Researcher: This site on an ASCH domain-containing protein from Pirellulales mixes exposed hydrophobic side chains with lysines and arginines. How does a helical minibinder cover the greasy parts while accommodating the charges?

The target sequence is MLLFKKKFLPAIRSGEKTQTIRLWKWRMMRPGQRSYIPGAGYVAILQVEPVALAALTDADAIPDGFATADALRHELSTIYGDKLAAGYQAFRVVFRVTGEAK

The starting binder is NRELRRIRRYMNAIEKILDLMRRGPEASIGRAAEALKIFENDDFLRQFYERFRRFARSGFSKDDRKEFIEELEELLEELKEFMEEEEEEQ

Modelled complex:
């Protein structure tokens, strides 16, 4: 189960949003898994890779549903706050809606 | 709603697990492990169950327990925020 803010669910359901950046102490997912998104259905996990937030580009932000890397970094700062300073590792999670509903 | 009922069950289980882990280290570990089985079949949350078992096999240091409690607290906050947003849209 992956949780998203309600504002992102329409873009996930439409296939416009295919990426999320997660801060974890532990790798929580692997490529090849399925995950359930409450309010959006099942997704296939295609990639899980470490990223440096400072190195994200505007092109990286588009699949996440943001127009720019700065907008994406601002949203992550809002969500994760102190975790960015606490040495959590950022993971780029790429996913695709499978069309399977519960 | 079945999704919301499942999320509430997860939240209730996390609160019980946190209570067990904060009260006493040794007597509570076995009960916490049993309660964490609620996550064993979840595609994401099973990592909490699997990580706990690894920590328990390696002796489960005080630092590991504190870190695990903190991660469960973060998960509980995520679930609460999700439920609050769901209620506001209803």
């Amino acid at each position: 189960m992956l949780l998203f803010k309600k504002k992102f669910l329409p873009a996930i359901r439409s296939g416009e949003k295919t990426q999320t950046i997660r801060l974890w102490k532990w790798r929580m997912m692997r490529p090849g898994q399925r995950s359930y998104i409450p309010g959006a259905g099942y997704v296939a996990i295609l990639q899980v890779e470490p990223v440096a937030l400072a190195a994200l580009t505007d092109a990286d932000a588009i699949p996440d549903g943001f127009a720019t890397a700065d907008a994406l970094r601002h949203e992550l700062s809002t969500i994760y706050g102190d975790k960015l300073a606490a040495g959590y590792q950022a993971f780029r999670v790429v996913f695709r809606v499978t069309g399977e509903a519960k | 709603n079945r999704e919301l009922r499942r999320i509430r069950r997860y939240m209730n289980a996390i609160e019980k697990i946190l209570d067990l882990m904060r009260r006493g280290p040794e007597a509570s570990i076995g009960r916490a492990a049993e309660a964490l089985k609620i996550f064993e079949n979840d595609d994401f949350l099973r990592q909490f169950y699997e990580r706990f078992r690894r920590f328990a096999r390696s002796g489960f240091s005080k630092d590991d327990r504190k870190e695990f409690i903190e991660e469960l607290e973060e998960l509980l906050e995520e679930l609460k925020e999700f439920m609050e947003e769901e209620e506001e849209e209803q």

Modeller: Every structure and outcome here is computed, and none is measured. Each trial modifies the incumbent, the best design so far, and is compared with it.

Researcher: What does E85K do? The binder's Glu85 lies against target Lys5 and Lys6, hydrogen-bonding to the latter's backbone.

Modeller: It is predicted to impair binding. No reliable placement emerges, perhaps because the new lysine repels those of the target.

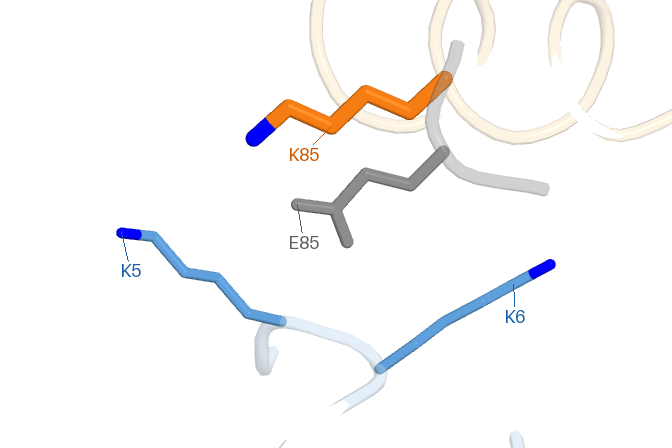
E85K near target Lys5 and Lys6, with the old side chain gray, the new one orange and target residues blue. Only one of the repeated predictions is pictured each time, with dashes for its possible hydrogen bonds; the text follows the consensus of the predictions, so the two can differ.

Researcher: And F44Q? Phe44 nestles among target Leu2, Trp24, Met28 and Met29.

Modeller: Predicted binding is weaker, and the arrangement becomes uncertain. A long polar side chain may suit this hydrophobic patch poorly.

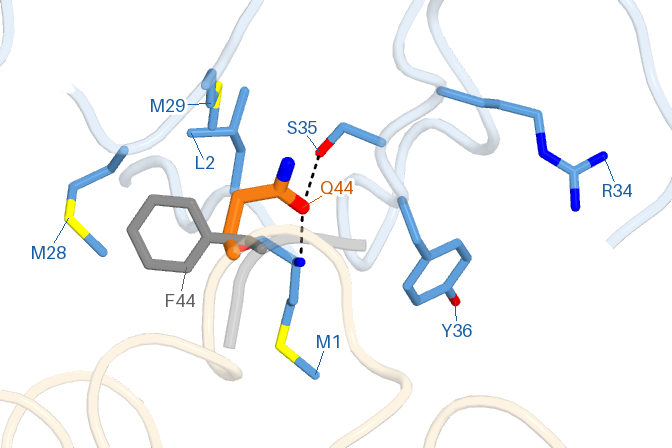
F44Q with target Leu2, Met28 and Met29.

Researcher: F44A/L45F/E86R changes that phenylalanine too, plus Leu45, which grazes target Met1, and Glu86, salt-bridged to target Lys6.

Modeller: The variant is expected to be a weaker binder. Ala44 and Phe45 both meet Met1, but the Lys6 bridge disappears, a plausible contributor. The starting design remains the incumbent.

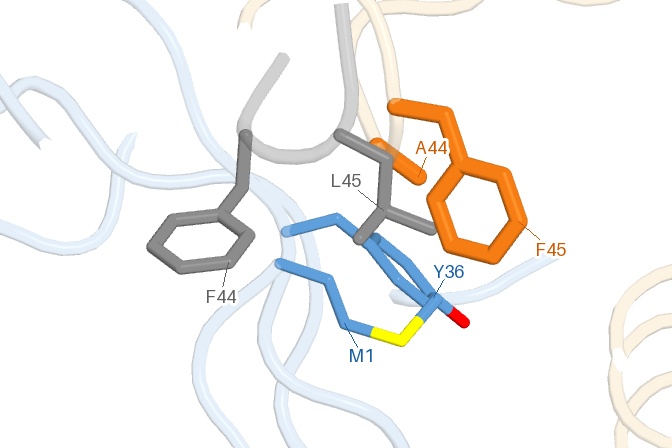
F44A and L45F with target Met1 and Tyr36.

Researcher: What about F44S/F68L/F82W? Besides Phe44, it replaces Phe68, without steady target contact, and Phe82, against target Leu3 and Pro38.

Modeller: This is predicted to improve binding and becomes the incumbent. Ser44 hydrogen-bonds to the target's Met1 backbone and touches Met29, Trp82 keeps both partners, and Leu68 stays uninvolved. Binder Asn41 and Asp42 gain hydrogen bonds to target Arg34 and Ser35. A small hydroxyl side chain may fit where glutamine and alanine do not, though no replacement is isolated.

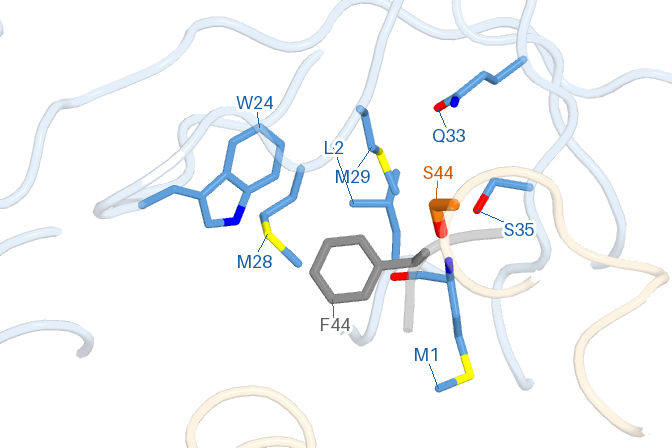
F44S with target Met1, Met28 and Met29.

Researcher: Next is E3W/Q47E/E85L. On the target, Glu3 hydrogen-bonds to Tyr36 and the Gly39 backbone, Gln47 bonds to the Met28 backbone, and Glu85 touches Lys5.

Modeller: Predicted binding is far weaker, with no trustworthy complex. Disrupting polar contacts on separate helices may be too much at once.

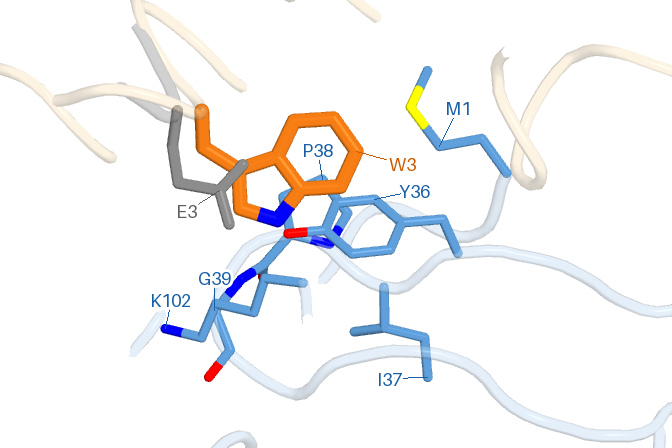
E3W with target Tyr36, Pro38 and Gly39.

Researcher: And E74S/W82D? Glu74 hydrogen-bonds to target Tyr88, while Trp82 covers target Leu3 and Pro38.

Modeller: Expect a much weaker binder. Its position is unresolved; burying aspartate against hydrophobic residues is probably costly, and serine may fall short of Tyr88.

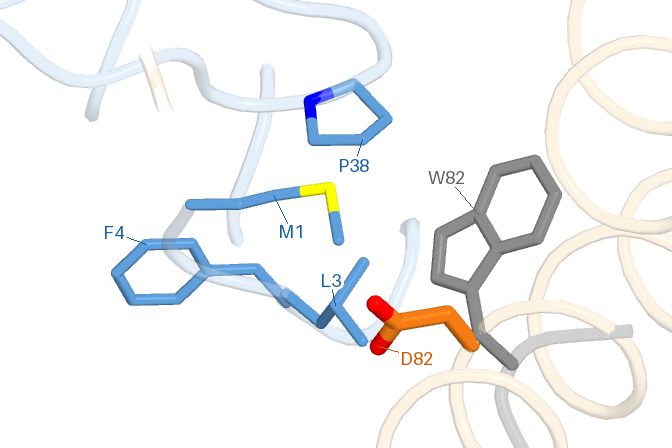
W82D with target Leu3 and Pro38.

Researcher: What if E74D alone alters that Tyr88 contact?

Modeller: Predicted binding is stronger, and the replacement is carried forward. Asp74 keeps the hydrogen bond, while binder Glu78 gains contact with target Leu3 and a salt bridge to Arg22. The shorter acid may let this helix settle closer.

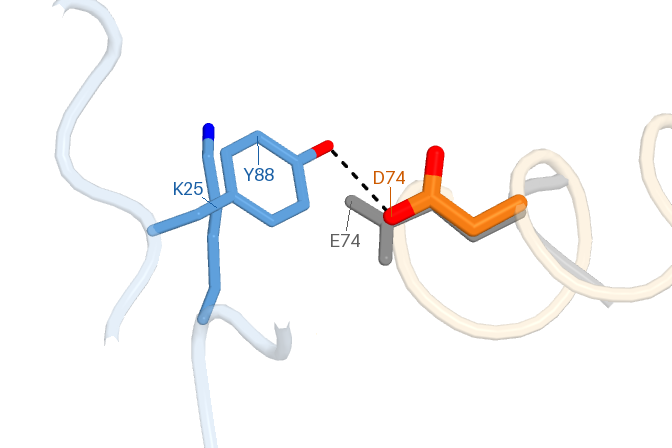
E74D with target Lys25 and Tyr88.

Researcher: How about E67L/W82I? Glu67 rests against target Trp26, and Trp82 against target Leu3.

Modeller: The pair is predicted to impair binding severely, leaving no dependable docking. Isoleucine is hydrophobic but may lack a ring's breadth; Leu67 could also be responsible.

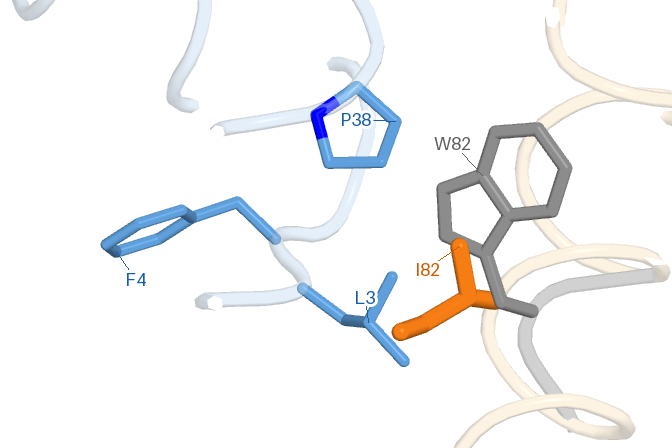
W82I with target Leu3 and Pro38.

Researcher: Consider Q47G/E71L. Gln47 bonds to the target's Met28 backbone, and Glu71 touches target Trp26 and Met28.

Modeller: Predicted binding is much weaker. Gly47 only brushes Met28, Leu71 retains just Trp26, and the binder's Asn41 and Asp42 lose their bonds to Arg34 and Ser35. Glycine may loosen the helix adjoining that loop.

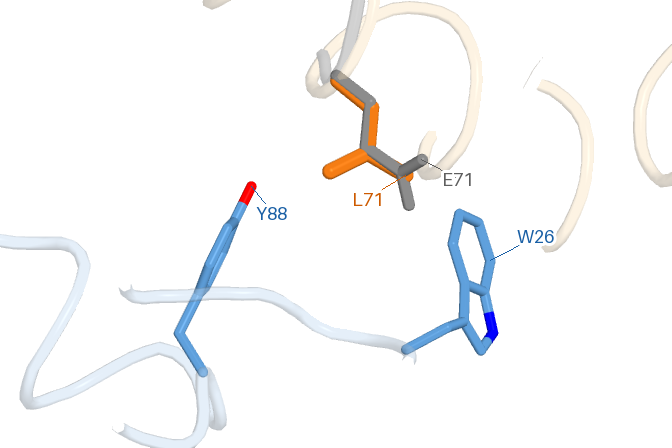
E71L with target Trp26 and Tyr88.

Researcher: Does E40R matter, given that Glu40 has no steady target contact?

Modeller: It is expected to make a weaker binder. Arg40 has none either, but neighboring Asn41 loses its backbone bond to target Arg34. Added positive charge may disturb the loop indirectly.

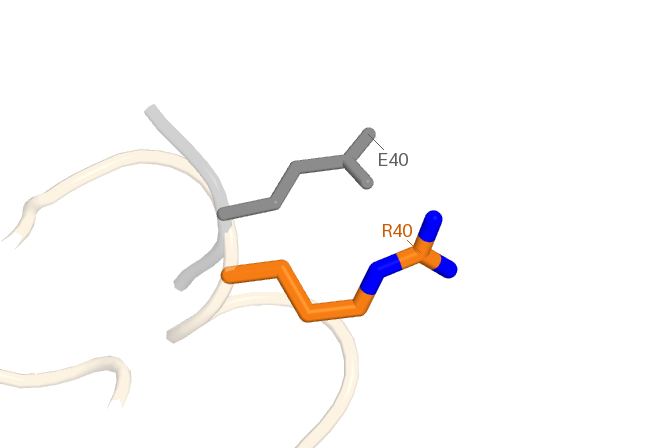
E40R, with no target residue near enough to draw.

Researcher: And I7M/E85Q/Q90N? Ile7 touches target Met1, Glu85 touches target Lys5, and Gln90 has no regular partner.

Modeller: Predicted binding is about the same, so the incumbent stays. Met7 also reaches target Pro38, Gln85 skims Lys5, and Asn90 remains free. Small gains and losses may cancel.

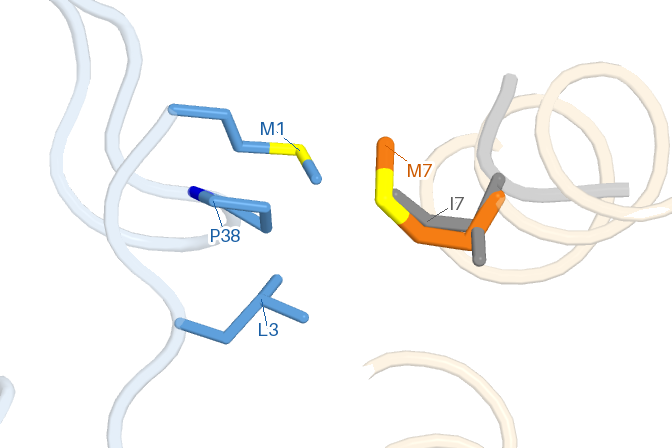
I7M with target Met1, Leu3 and Pro38.

Researcher: What of D43W/E85L? Asp43 lies along target Gln33 and Arg34, bonding to the latter's backbone; Glu85 is beside Lys5.

Modeller: This is expected to be a far weaker binder. It docks differently, with Trp43 against target Ile79, Tyr80 and Lys83, and Leu85 against Gly32 and Gln33. The bulky ring probably cannot fit the original strand contact, though Leu85 may contribute.

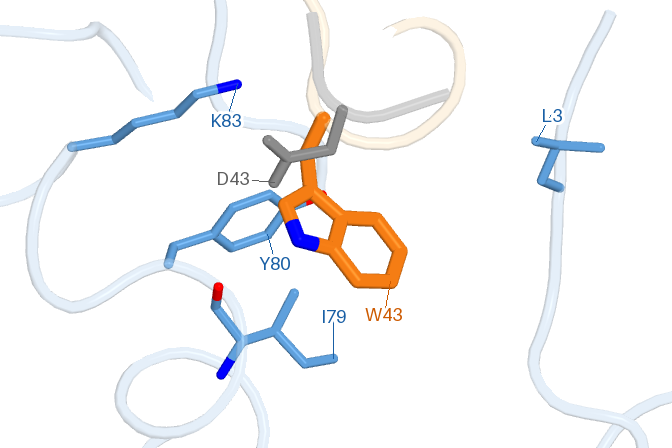
D43W with target Ile79, Tyr80 and Lys83.

Researcher: What happens when E85D simply shortens the acid beside target Lys5?

Modeller: Predicted binding is essentially unchanged, and Glu85 stays. Asp85 scarcely reaches Lys5, suggesting that close contact matters less here than avoiding positive charge.

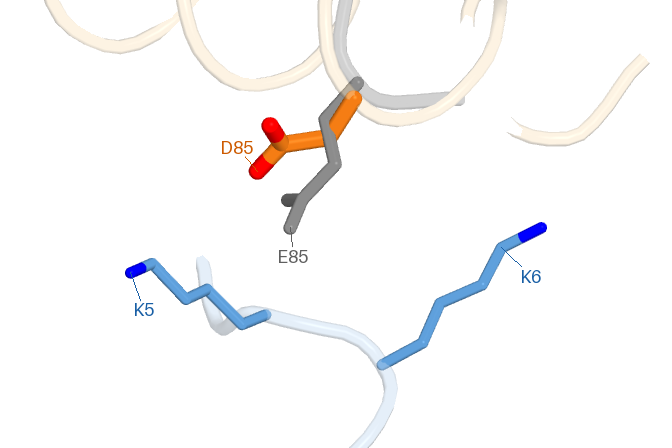
E85D with target Lys5 and Lys6.

Researcher: Then E67K/E81R? Glu67 touches target Trp26, while Glu81 lacks a steady partner.

Modeller: The pair is predicted to improve binding and joins the incumbent. Lys67 keeps Trp26, and Arg81 reaches target Ile79. Binder Glu70 and Asp74 gain hydrogen bonds to target Trp26 and the Lys25 backbone, though Gln47 loses its Met28 bond. Lysine may favor the aromatic ring, and arginine's long stem may suit isoleucine, but their effects cannot be separated.

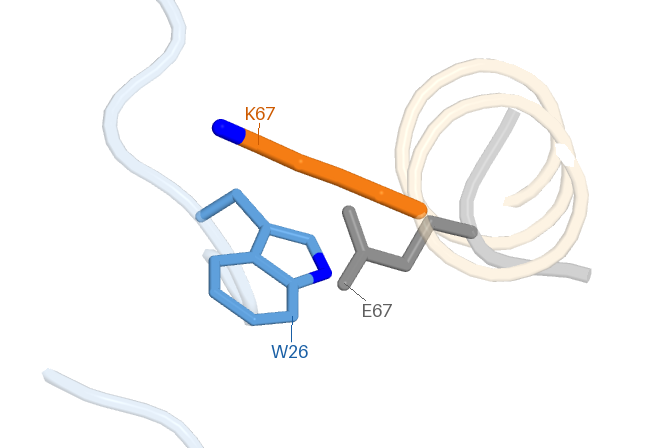
E67K with target Trp26.

Researcher: And E70L/E77P/E78S? On the target, Glu70 touches Lys25 and bonds to Trp26, Glu77 salt-bridges Lys83, and Glu78 hydrogen-bonds to Trp24.

Modeller: Predicted binding is far weaker. All those bonds vanish, although Leu70 still touches Trp26. Proline probably also distorts the helix.

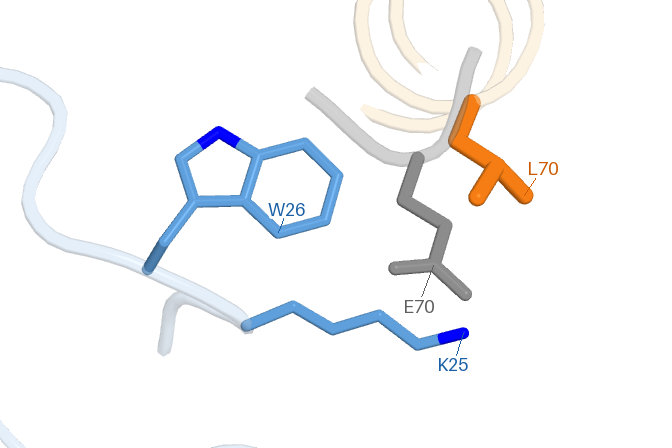
E70L with target Lys25 and Trp26.

Researcher: What about E3N/Y10F/N41G? Glu3 contacts target Tyr36 and Pro38, Tyr10 meets Met1, and Asn41 makes backbone bonds with target Arg34 and Tyr42.

Modeller: Little change in binding is predicted, and the incumbent stands. Asn3 keeps the Tyr36 hydrogen bond and Phe10 keeps Met1. Gly41 loses its bonds, perhaps offset by binder Phe39 now touching Met1 and Tyr36.

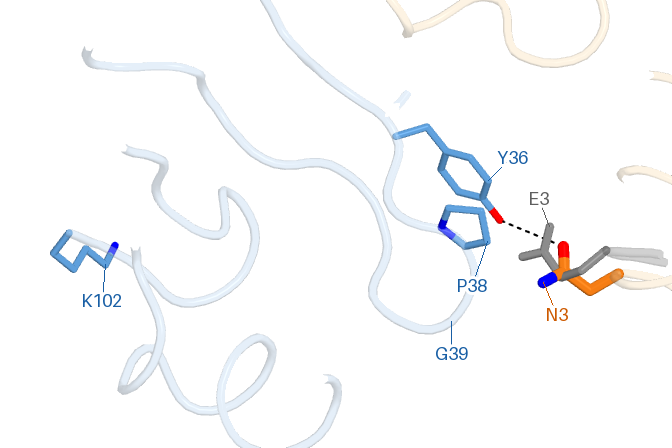
E3N with target Tyr36, Pro38 and Gly39.

Researcher: And I7R/E70N/L75Y? Ile7 touches target Met1, Glu70 engages Lys25 and Trp26, and Leu75 grazes Met28.

Modeller: These are predicted to impair binding greatly. Tyr75 reaches Met28 and bonds to the Met1 backbone, but Arg7 loses steady contact and Asn70 only touches Trp26. Those losses may outweigh the gains.

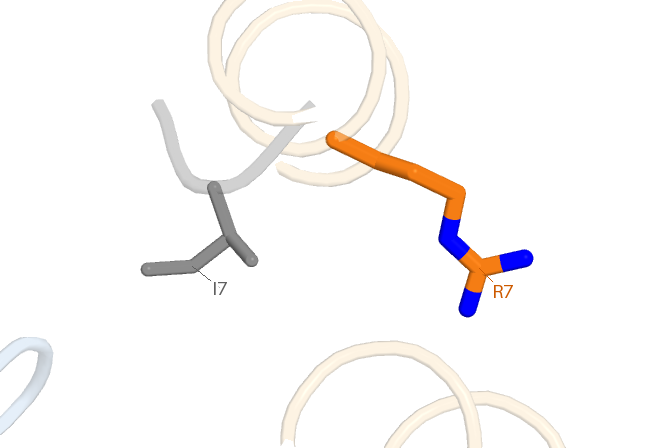
I7R, with no target residue near enough to draw.

Researcher: Which design is best overall?

Modeller: The incumbent carrying F44S/E67K/F68L/E74D/E81R/F82W has a confidently modelled interface and is expected to be a much stronger binder than the start.

Its sequence is NRELRRIRRYMNAIEKILDLMRRGPEASIGRAAEALKIFENDDSLRQFYERFRRFARSGFSKDDRKKLIEELEDLLEELKRWMEEEEEEQ

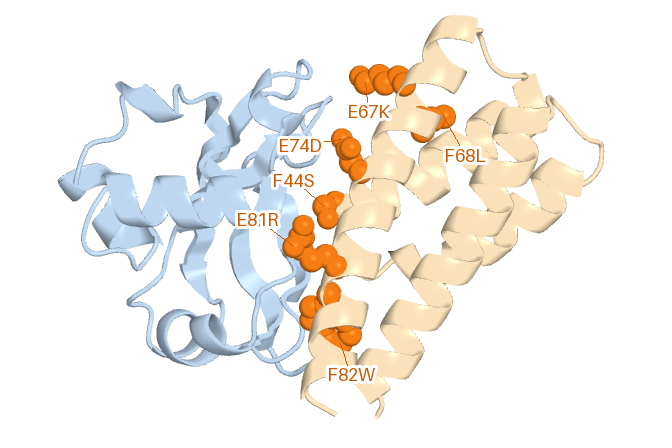
The final complex, with the target pale blue, the binder pale orange and changed side chains as orange spheres.

Researcher: What does this target want from a binder?

Modeller: The predictions favor hydrophobic contacts framed by hydrogen bonds, though much of the evidence comes from combined replacements. Binder positions 7 and 10 suit hydrophobic or aromatic side chains against target Met1, and position 82 an aromatic ring against Leu3. Compact polar residues at binder positions 42 to 44 engage the target's first residue and its strand around Arg34.

Along the binder's last helix, the favored pattern is Lys67, Glu70 and Glu71 around target Trp26, aspartate at 74 for Tyr88, and Arg81 against Ile79. Binder glutamates 77 and 78 serve target Lys83 and Trp24, while 86 and 89 pair with Lys6.

The predictions argue against positive charge at binder positions 40 and 85, glutamine at 44 and, less certainly, bulk at 43, nonaromatic residues at 82, and glycine or proline within the contacting helices.